# Shaping a nanobody interface against a HicA family toxin

The target is a viral HicA family toxin from a type II toxin-antitoxin system: MKTDKAIEKMRRNKRNWTIPKLKVIAARCGISCVSNGSTHHVFRLEGVVEHLSIPFNGKDIHPDYITKFLRLIDKATGEK

The starting binder is a nanobody of 112 residues: EVQLVESGGGLVQAGGSLRLSCVASGITIDNRRLAWYRQPPGNERDWVATIYRSTIFYADSVKGRFTVSRDNAKNTLYLQMNSLEPEDTATYYCWDFRKKIWGQGTLVTVSS

A model of the two together, with the target as the first chain:
Amino acid sequence: MKTDKAIEKMRRNKRNWTIPKLKVIAARCGISCVSNGSTHHVFRLEGVVEHLSIPFNGKDIHPDYITKFLRLIDKATGEK
Amino acid sequence: EVQLVESGGGLVQAGGSLRLSCVASGITIDNRRLAWYRQPPGNERDWVATIYRSTIFYADSVKGRFTVSRDNAKNTLYLQMNSLEPEDTATYYCWDFRKKIWGQGTLVTVSS
Repeated sequence: MKTDKAIEKMRRNKRNWTIPKLKVIAARCGISCVSNGSTHHVFRLEGVVEHLSIPFNGKDIHPDYITKFLRLIDKATGEK
Repeated sequence: EVQLVESGGGLVQAGGSLRLSCVASGITIDNRRLAWYRQPPGNERDWVATIYRSTIFYADSVKGRFTVSRDNAKNTLYLQMNSLEPEDTATYYCWDFRKKIWGQGTLVTVSS
């Protein structure tokens, strides 16, 4: 049941997340990630028009992107 | 009533293979987001694989060894496990993201 520990942590604190961490969470939820020439990472849920493009780096991701990532997770897991 | 029932677990020697089944009722698995998880003895459940529509995602620890498939006619999700190792010993569960339900689990024991 507690497969959402990382997601719950992310909801409480949107800092200190990196692309590799997001890729793992996305895969668990059935969300694909494609890199656009190393400049952007595009998270996409099949059958959903919205996608999330996050700029490249090995650094922490700006919290605004984490908010958007959580919305995509909510769609993938059936949250309203 | 929605139900998931896992089967196919058992005792197998390292290097061996098993195929697990998850039979669904009350839902149709076609294009549905479903996952396999496993719970090693005394540990938390670990993600194994997720299937959604035509795409399958695997945990790094099982890539190349495990394969997920579905048979829509039998409303069944499969997990083919090859090259089994003692660390694969766990109770395996299927998970439905929409209904947020688990099956009862099927025990896989891999002996060295």

Residues are numbered sequentially along each chain, without an antibody numbering scheme. Every complex described here is a computed model, so the binding outcomes are predictions rather than measurements.

The site has three main parts. The target's Ala27 to Ser32 stretch, which runs from a helix through a loop into a strand, meets binder Trp47, Thr50 and Phe57. The target loop bearing Leu45 and Glu46 meets Tyr52 and Arg53 of CDR2. The helix end at target Ala76 and Thr77 faces CDR1 and CDR3. Framework residues also reach the target's N-terminus, where binder Glu44 forms a salt bridge with target Lys5.

Each variant is compared with the baseline, the best design up to that point.

## CDR2 and the target surface beneath it

Thr55→Ser, in CDR2, appears to improve predicted binding. Threonine only grazes target Glu46, whereas serine forms a hydrogen bond with it. Both carry a hydroxyl, so losing the methyl group probably lets that hydroxyl turn toward the carboxylate. Ser55 enters the baseline.

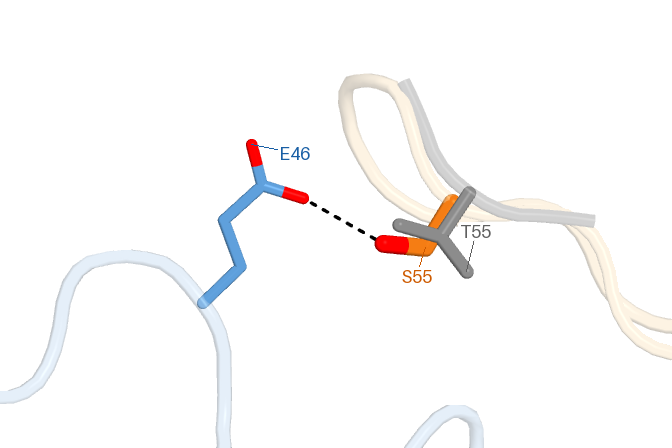
Thr55→Ser beside target Glu46, with the old side chain in gray, the new one in orange and target residues in blue. Only one of the repeated predictions is pictured each time, with dashes for its possible hydrogen bonds; some don't hold up in repeat predictions, and the text doesn't count them.

Swapped into the baseline, Tyr52→Asp severely impairs predicted binding. Tyrosine lies against target Leu45 and Glu46 and hydrogen bonds to the Glu46 backbone, but the aspartate variant cannot be placed reliably on the target. The likely problem is that a broad ring gives way to a short acid beside another acid. Tyr52 stays.

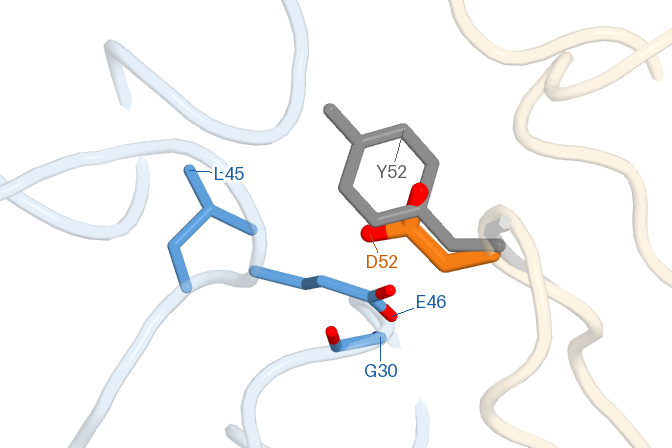
Tyr52→Asp laid onto the earlier pose, with target Gly30, Leu45 and Glu46.

With Phe57→Glu, predicted binding falls sharply. The phenyl ring covers target Ala27, Gly30, Ile31 and Ser32, and the variant has no dependable binding orientation. This uncharged patch presumably offers a carboxylate little in return for shedding its water. The baseline keeps Phe57.

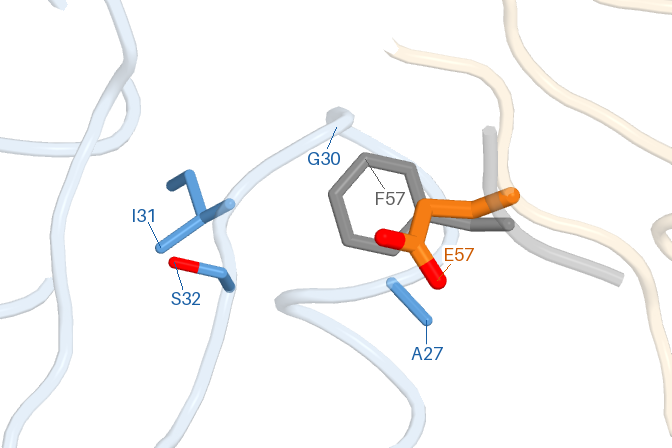
Phe57→Glu beside target Ala27, Gly30, Ile31 and Ser32.

Thr50→Asp appears to weaken binding greatly in the model. Threonine rests against target Arg28 and hydrogen bonds to its backbone, while aspartate yields no convincing complex. A nearby arginine might seem to invite an acid, but the existing bond is to the main chain, and aspartate cannot replace a hydroxyl as a donor. The substitution is dropped.

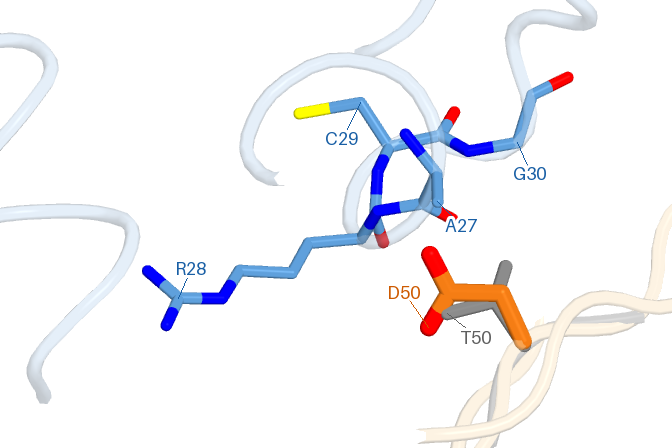
Thr50→Asp laid onto the earlier pose, with target Ala27, Arg28, Cys29 and Gly30.

Placed in the baseline instead, Thr50→Gln also strongly impairs predicted binding, again leaving the pose uncertain. Glutamine is neutral and can donate hydrogen bonds, so charge alone cannot explain both results. The space beside target Arg28 seems to suit a short side chain with a hydroxyl, and Thr50 remains.

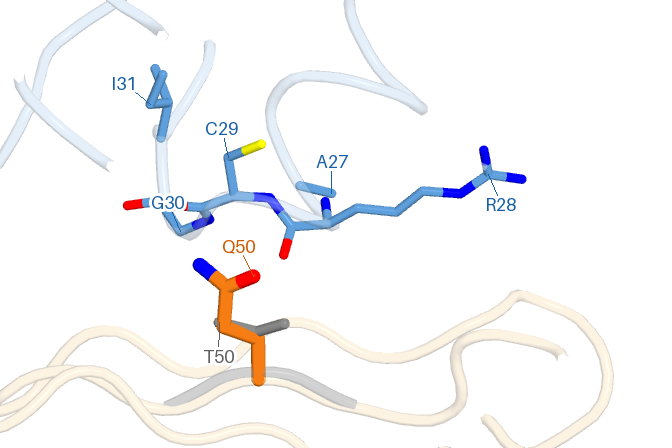
Thr50→Gln laid onto the earlier pose, with target Ala27 through Ile31.

## The CDR loops around target Leu45 and Ala76

With Arg33→Pro in CDR1 and Tyr52→Phe in CDR2 together, predicted binding goes up. Arginine hydrogen bonds to the backbones of target Cys29 and Ala76, which proline only brushes. Phenylalanine keeps the packing against target Leu45 but gives up tyrosine's contacts with Glu46.

Elsewhere, binder Phe97 gains contact with target Arg28, and binder Arg98 with target Gly78, while the salt bridges from binder Glu44 and Lys100 to target Lys5 and Glu79 disappear. These exchanges do not readily explain the gain, and neither substitution can be credited alone. Both are carried forward.

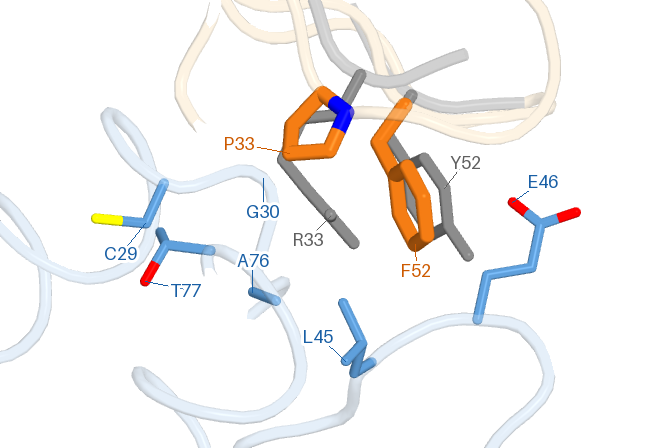
Arg33→Pro and Tyr52→Phe with target Cys29, Gly30, Leu45, Glu46, Ala76 and Thr77.

Phe52→Trp appears to have essentially no effect on predicted binding. Tryptophan still sits against target Leu45 and adds a hydrogen bond to the Glu46 backbone, but binder Arg53 loses its own bond to that backbone, so the changes may cancel. Position 52 seems to accept different aromatic rings, and the baseline keeps phenylalanine.

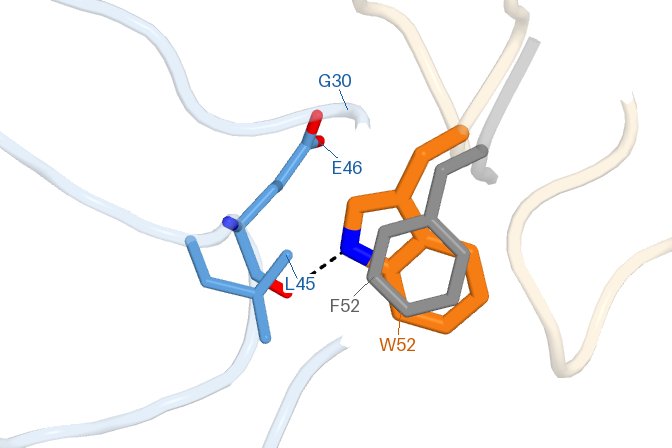
Phe52→Trp beside target Gly30, Leu45 and Glu46.

Introduced into CDR3, Arg98→Tyr boosts predicted binding. Arginine lies along target Thr77, Gly78 and Glu79 and bonds to the backbones of Ala76 and Gly78. Tyrosine retains only the packing against Thr77 and Gly78, yet contacts return elsewhere: binder Glu44 pairs with target Lys5, binder Phe52 reaches target Glu46, and binder Lys100 bonds to the backbone of target Thr77. A flat ring may fit this helix end in a way that lets the whole nanobody settle better. Tyr98 joins the baseline.

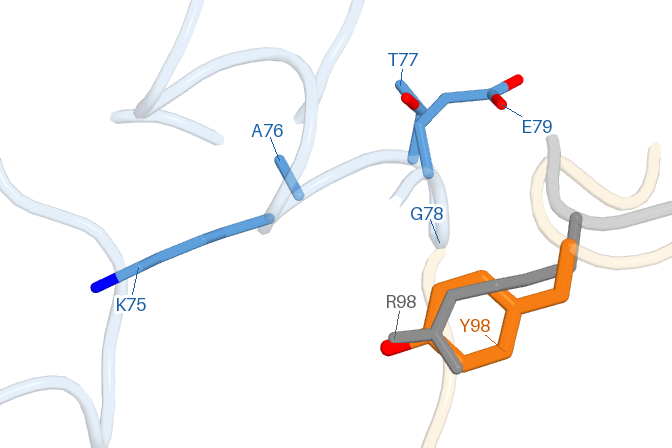
Arg98→Tyr beside target Lys75 through Glu79.

## The patch from target Ala27 to Ser32

With Pro33→Arg and Phe57→Gln combined, predicted binding drops steeply. Proline's light touch on target Cys29 and Ala76 and the ring's cover of the patch give way to a complex too uncertain to interpret. Earlier designs accommodate Arg33, which casts suspicion on Gln57, although this variant does not separate them. Neither is kept.

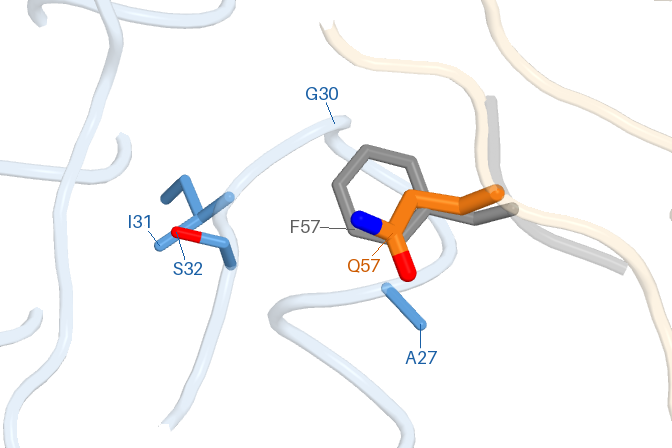
Phe57→Gln beside target Ala27, Gly30, Ile31 and Ser32.

Phe57→Ser appears to impair predicted binding. Serine still meets target Ala27 but no longer reaches Gly30, Ile31 or Ser32, and binder Ser55 loses its hydrogen bonds to target Glu46. The ring may therefore brace the neighboring part of CDR2 as well as cover the patch. The baseline is unchanged.

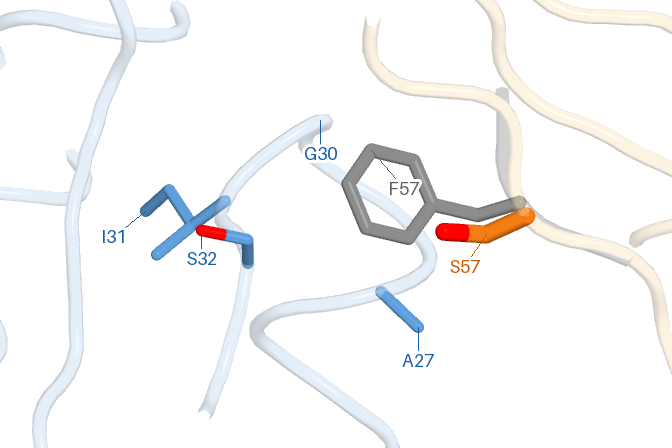
Phe57→Ser beside target Ala27, Gly30, Ile31 and Ser32.

Swapped in together, Ser54→Asn and Phe57→Tyr greatly reduce predicted binding. Ser54 hydrogen bonds to target Glu46 through both backbone and side chain, whereas asparagine hardly reaches it, and binder Ser55 loses its backbone bond too. Tyrosine keeps most of the ring's packing and bonds to the backbone of target Ser32, but loses target Ile31. Either the disturbed Glu46 contacts or the added hydroxyl could be responsible, and both substitutions are discarded.

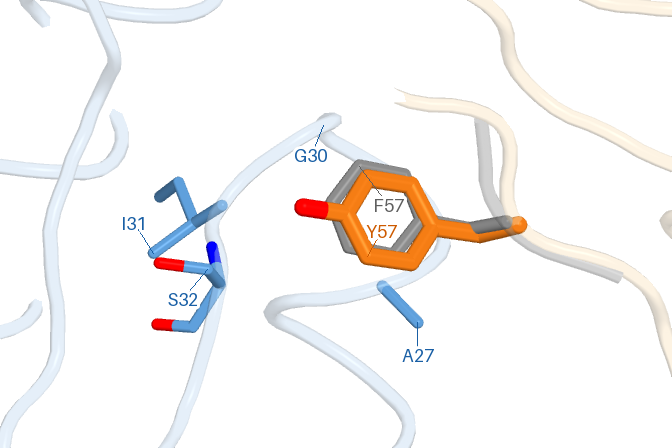
Phe57→Tyr beside target Ala27, Gly30, Ile31 and Ser32.

For Phe57→Val, predicted binding goes far down. Valine touches target Val24 and Ala27, leaving Gly30 through Ser32 behind, and the nanobody shifts. Binder Glu44 loses its salt bridge, while Phe52 and the Ser55 backbone lose contact with target Glu46. Hydrophobicity alone seems insufficient without the reach and flat face of phenylalanine, which stays.

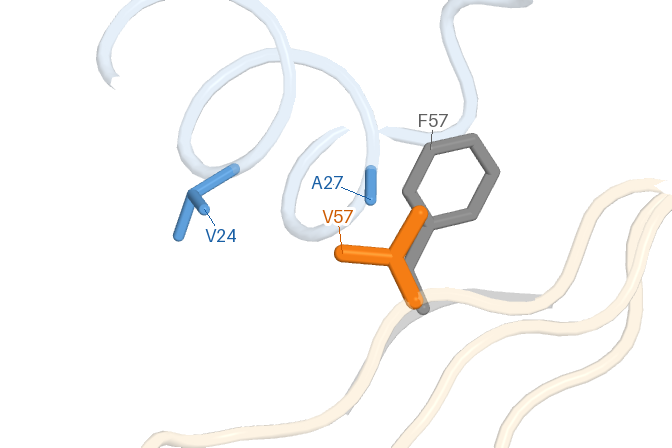
Phe57→Val with target Val24 and Ala27, the old binder laid onto the new pose.

Thr50→Asp, now tested on the current baseline, again appears to cause a large loss of predicted binding. Threonine's packing and backbone hydrogen bond at target Arg28 are replaced by no reliable arrangement. The intervening substitutions have apparently made this position no more hospitable to an acid, and Thr50 is retained.

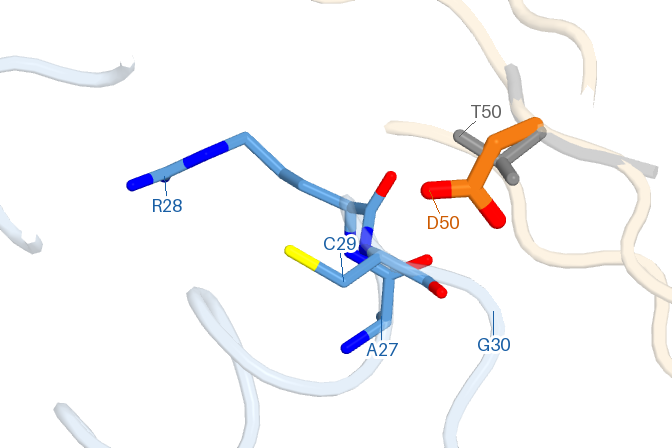
Thr50→Asp overlaid on the earlier pose, beside target Ala27 through Gly30.

## CDR3 and CDR1 near the target's chain ends

Swapped into the baseline, Lys100→Arg leaves predicted binding about the same. Both CDR3 side chains form a salt bridge with target Glu79. Arginine adds packing against that residue but lacks lysine's bond to the backbone of target Thr77. The shared positive charge may matter more than its exact shape, and Lys100 stays.

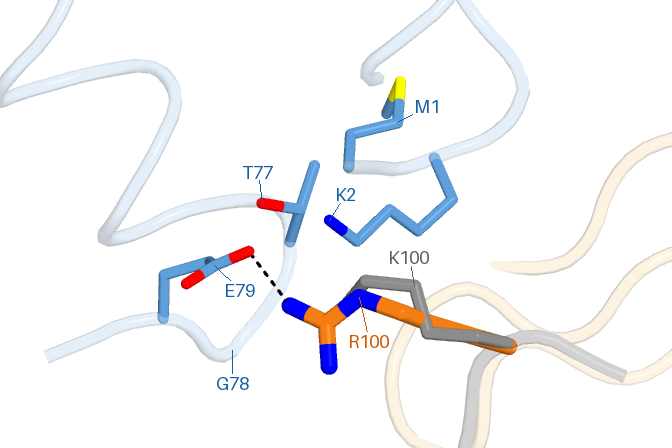
Lys100→Arg with target Met1, Lys2, Thr77, Gly78 and Glu79.

With Trp95→Phe and Phe97→Ile, both in CDR3, predicted binding goes down. Position 95 trades a faint contact with target Met1 for packing against Thr3. Phe97 spans target Arg28, Cys29 and Thr77, but isoleucine reaches only Thr77, and binder Arg53 and Ser55 lose their hydrogen bonds to target Glu46. Losing a ring that bridges two target helices is a plausible cause, though the pairing leaves it unproven. Neither substitution is adopted.

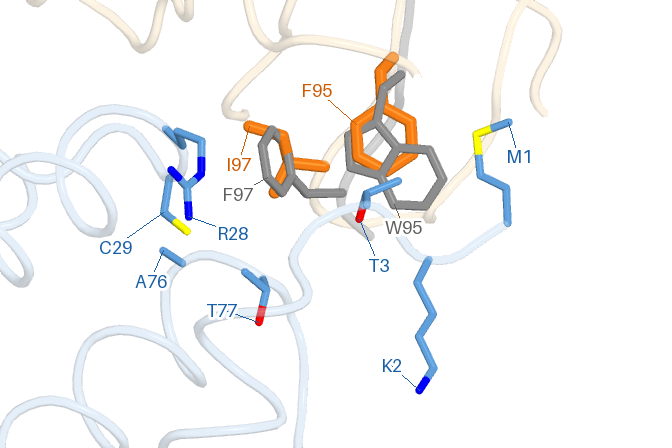
Trp95→Phe and Phe97→Ile with target residues including Met1, Thr3, Arg28, Cys29 and Thr77.

Pro33→Ala appears to impair predicted binding severely. Both residues only skim target Cys29 and Ala76, so local contacts do not explain the result. Farther away, binder Glu44 loses its salt bridge and binder Lys100 its bond to target Thr77. Proline's constrained backbone may help set the shape of CDR1 and the seating of the nanobody. It remains in the baseline.

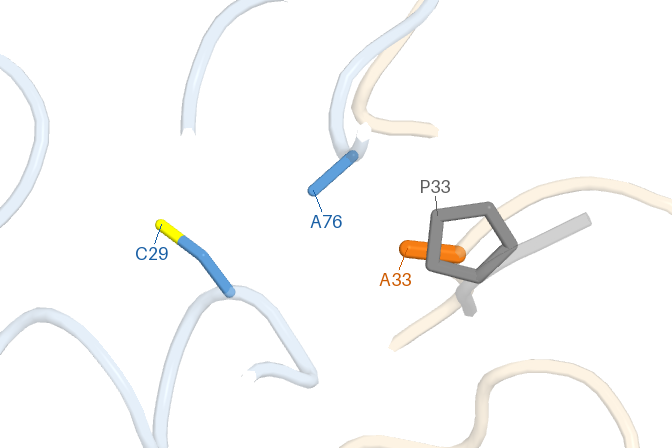
Pro33→Ala beside target Cys29 and Ala76.

## CDR2 from position 53 to position 57

Introduced together, Arg53→Leu and Ser55→Gly sharply weaken predicted binding. Both original residues hydrogen bond to target Glu46, and neither replacement holds a lasting contact with the target. The nanobody shifts, moving its Thr50 from target Arg28 to Ala27 and separating its Glu44 from target Lys5. This suggests that polar contacts around Glu46 help fix the pose, although the share of each substitution is unknown. The pair is dropped.

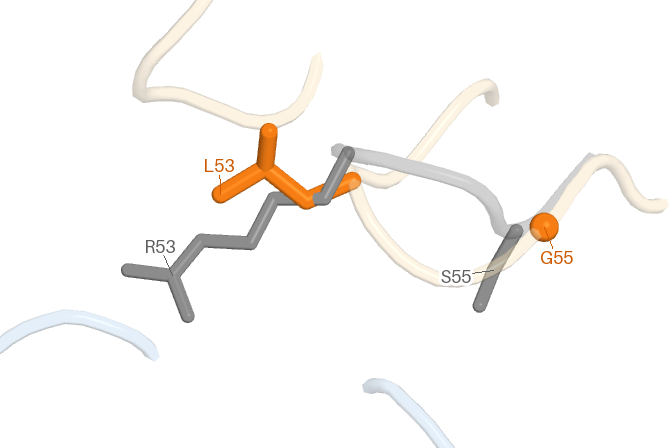
Arg53→Leu and Ser55→Gly, with the old binder laid onto the new pose and no target residue near enough to draw.

When Phe57→Glu is repeated on this baseline, predicted binding again falls steeply. Here the contacts can be read: glutamate touches only target Ala27 within the ring's former footprint. Binder Tyr37 gains a hydrogen bond to target Thr3, but binder Glu44 loses its salt bridge, and Phe52 and the Ser55 side chain let go of target Glu46. As with serine and valine, losing the ring seems to loosen CDR2 more widely. Phe57 is kept.

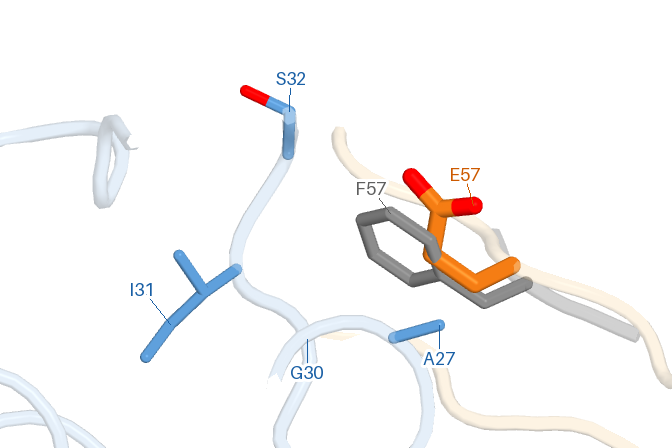
Phe57→Glu with target Ala27, Gly30, Ile31 and Ser32.

## The interface as a whole

The best design carries Arg33→Pro, Tyr52→Phe, Thr55→Ser and Arg98→Tyr. It is predicted to bind far better than the starting nanobody, and its interface is modeled with confidence.

Its sequence is: EVQLVESGGGLVQAGGSLRLSCVASGITIDNRPLAWYRQPPGNERDWVATIFRSSIFYADSVKGRFTVSRDNAKNTLYLQMNSLEPEDTATYYCWDFYKKIWGQGTLVTVSS

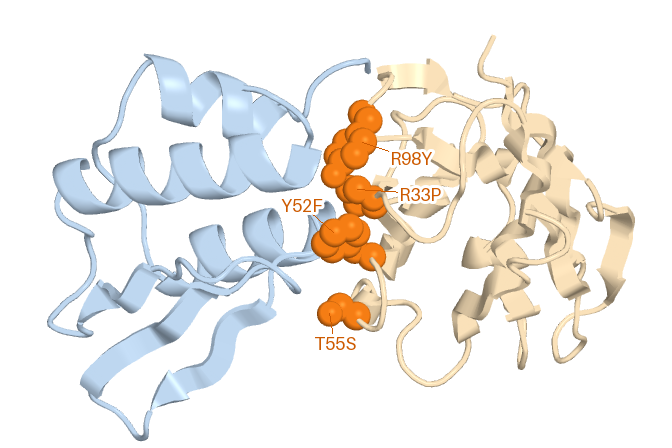
The final complex, with the target in pale blue, the binder in pale orange and side chains that differ from the start as orange spheres.

The predictions favor a binder that combines aromatic packing with compact hydroxyl side chains. In CDR2, this means phenylalanine at 57 over the target's Ala27 to Ser32 patch, threonine at 50 against target Arg28, and an aromatic ring at 52 against target Leu45. Binder Arg53, Ser54 and Ser55 surround target Glu46 with hydrogen bonds, and serine is preferred to threonine at 55.

Outside CDR2, the models favor proline at 33, probably for its shape, and tyrosine at 98 against target Thr77 and Gly78. They also support keeping binder Phe97 between the target's helices, though that evidence comes from a paired substitution. Either lysine or arginine serves at 100, opposite target Glu79.

The changes to avoid, by these predictions, are acids at binder positions 50, 52 and 57, glutamine at 50, nonaromatic replacements at 57, alanine at 33, and combinations that strip hydrogen bonds from target Glu46.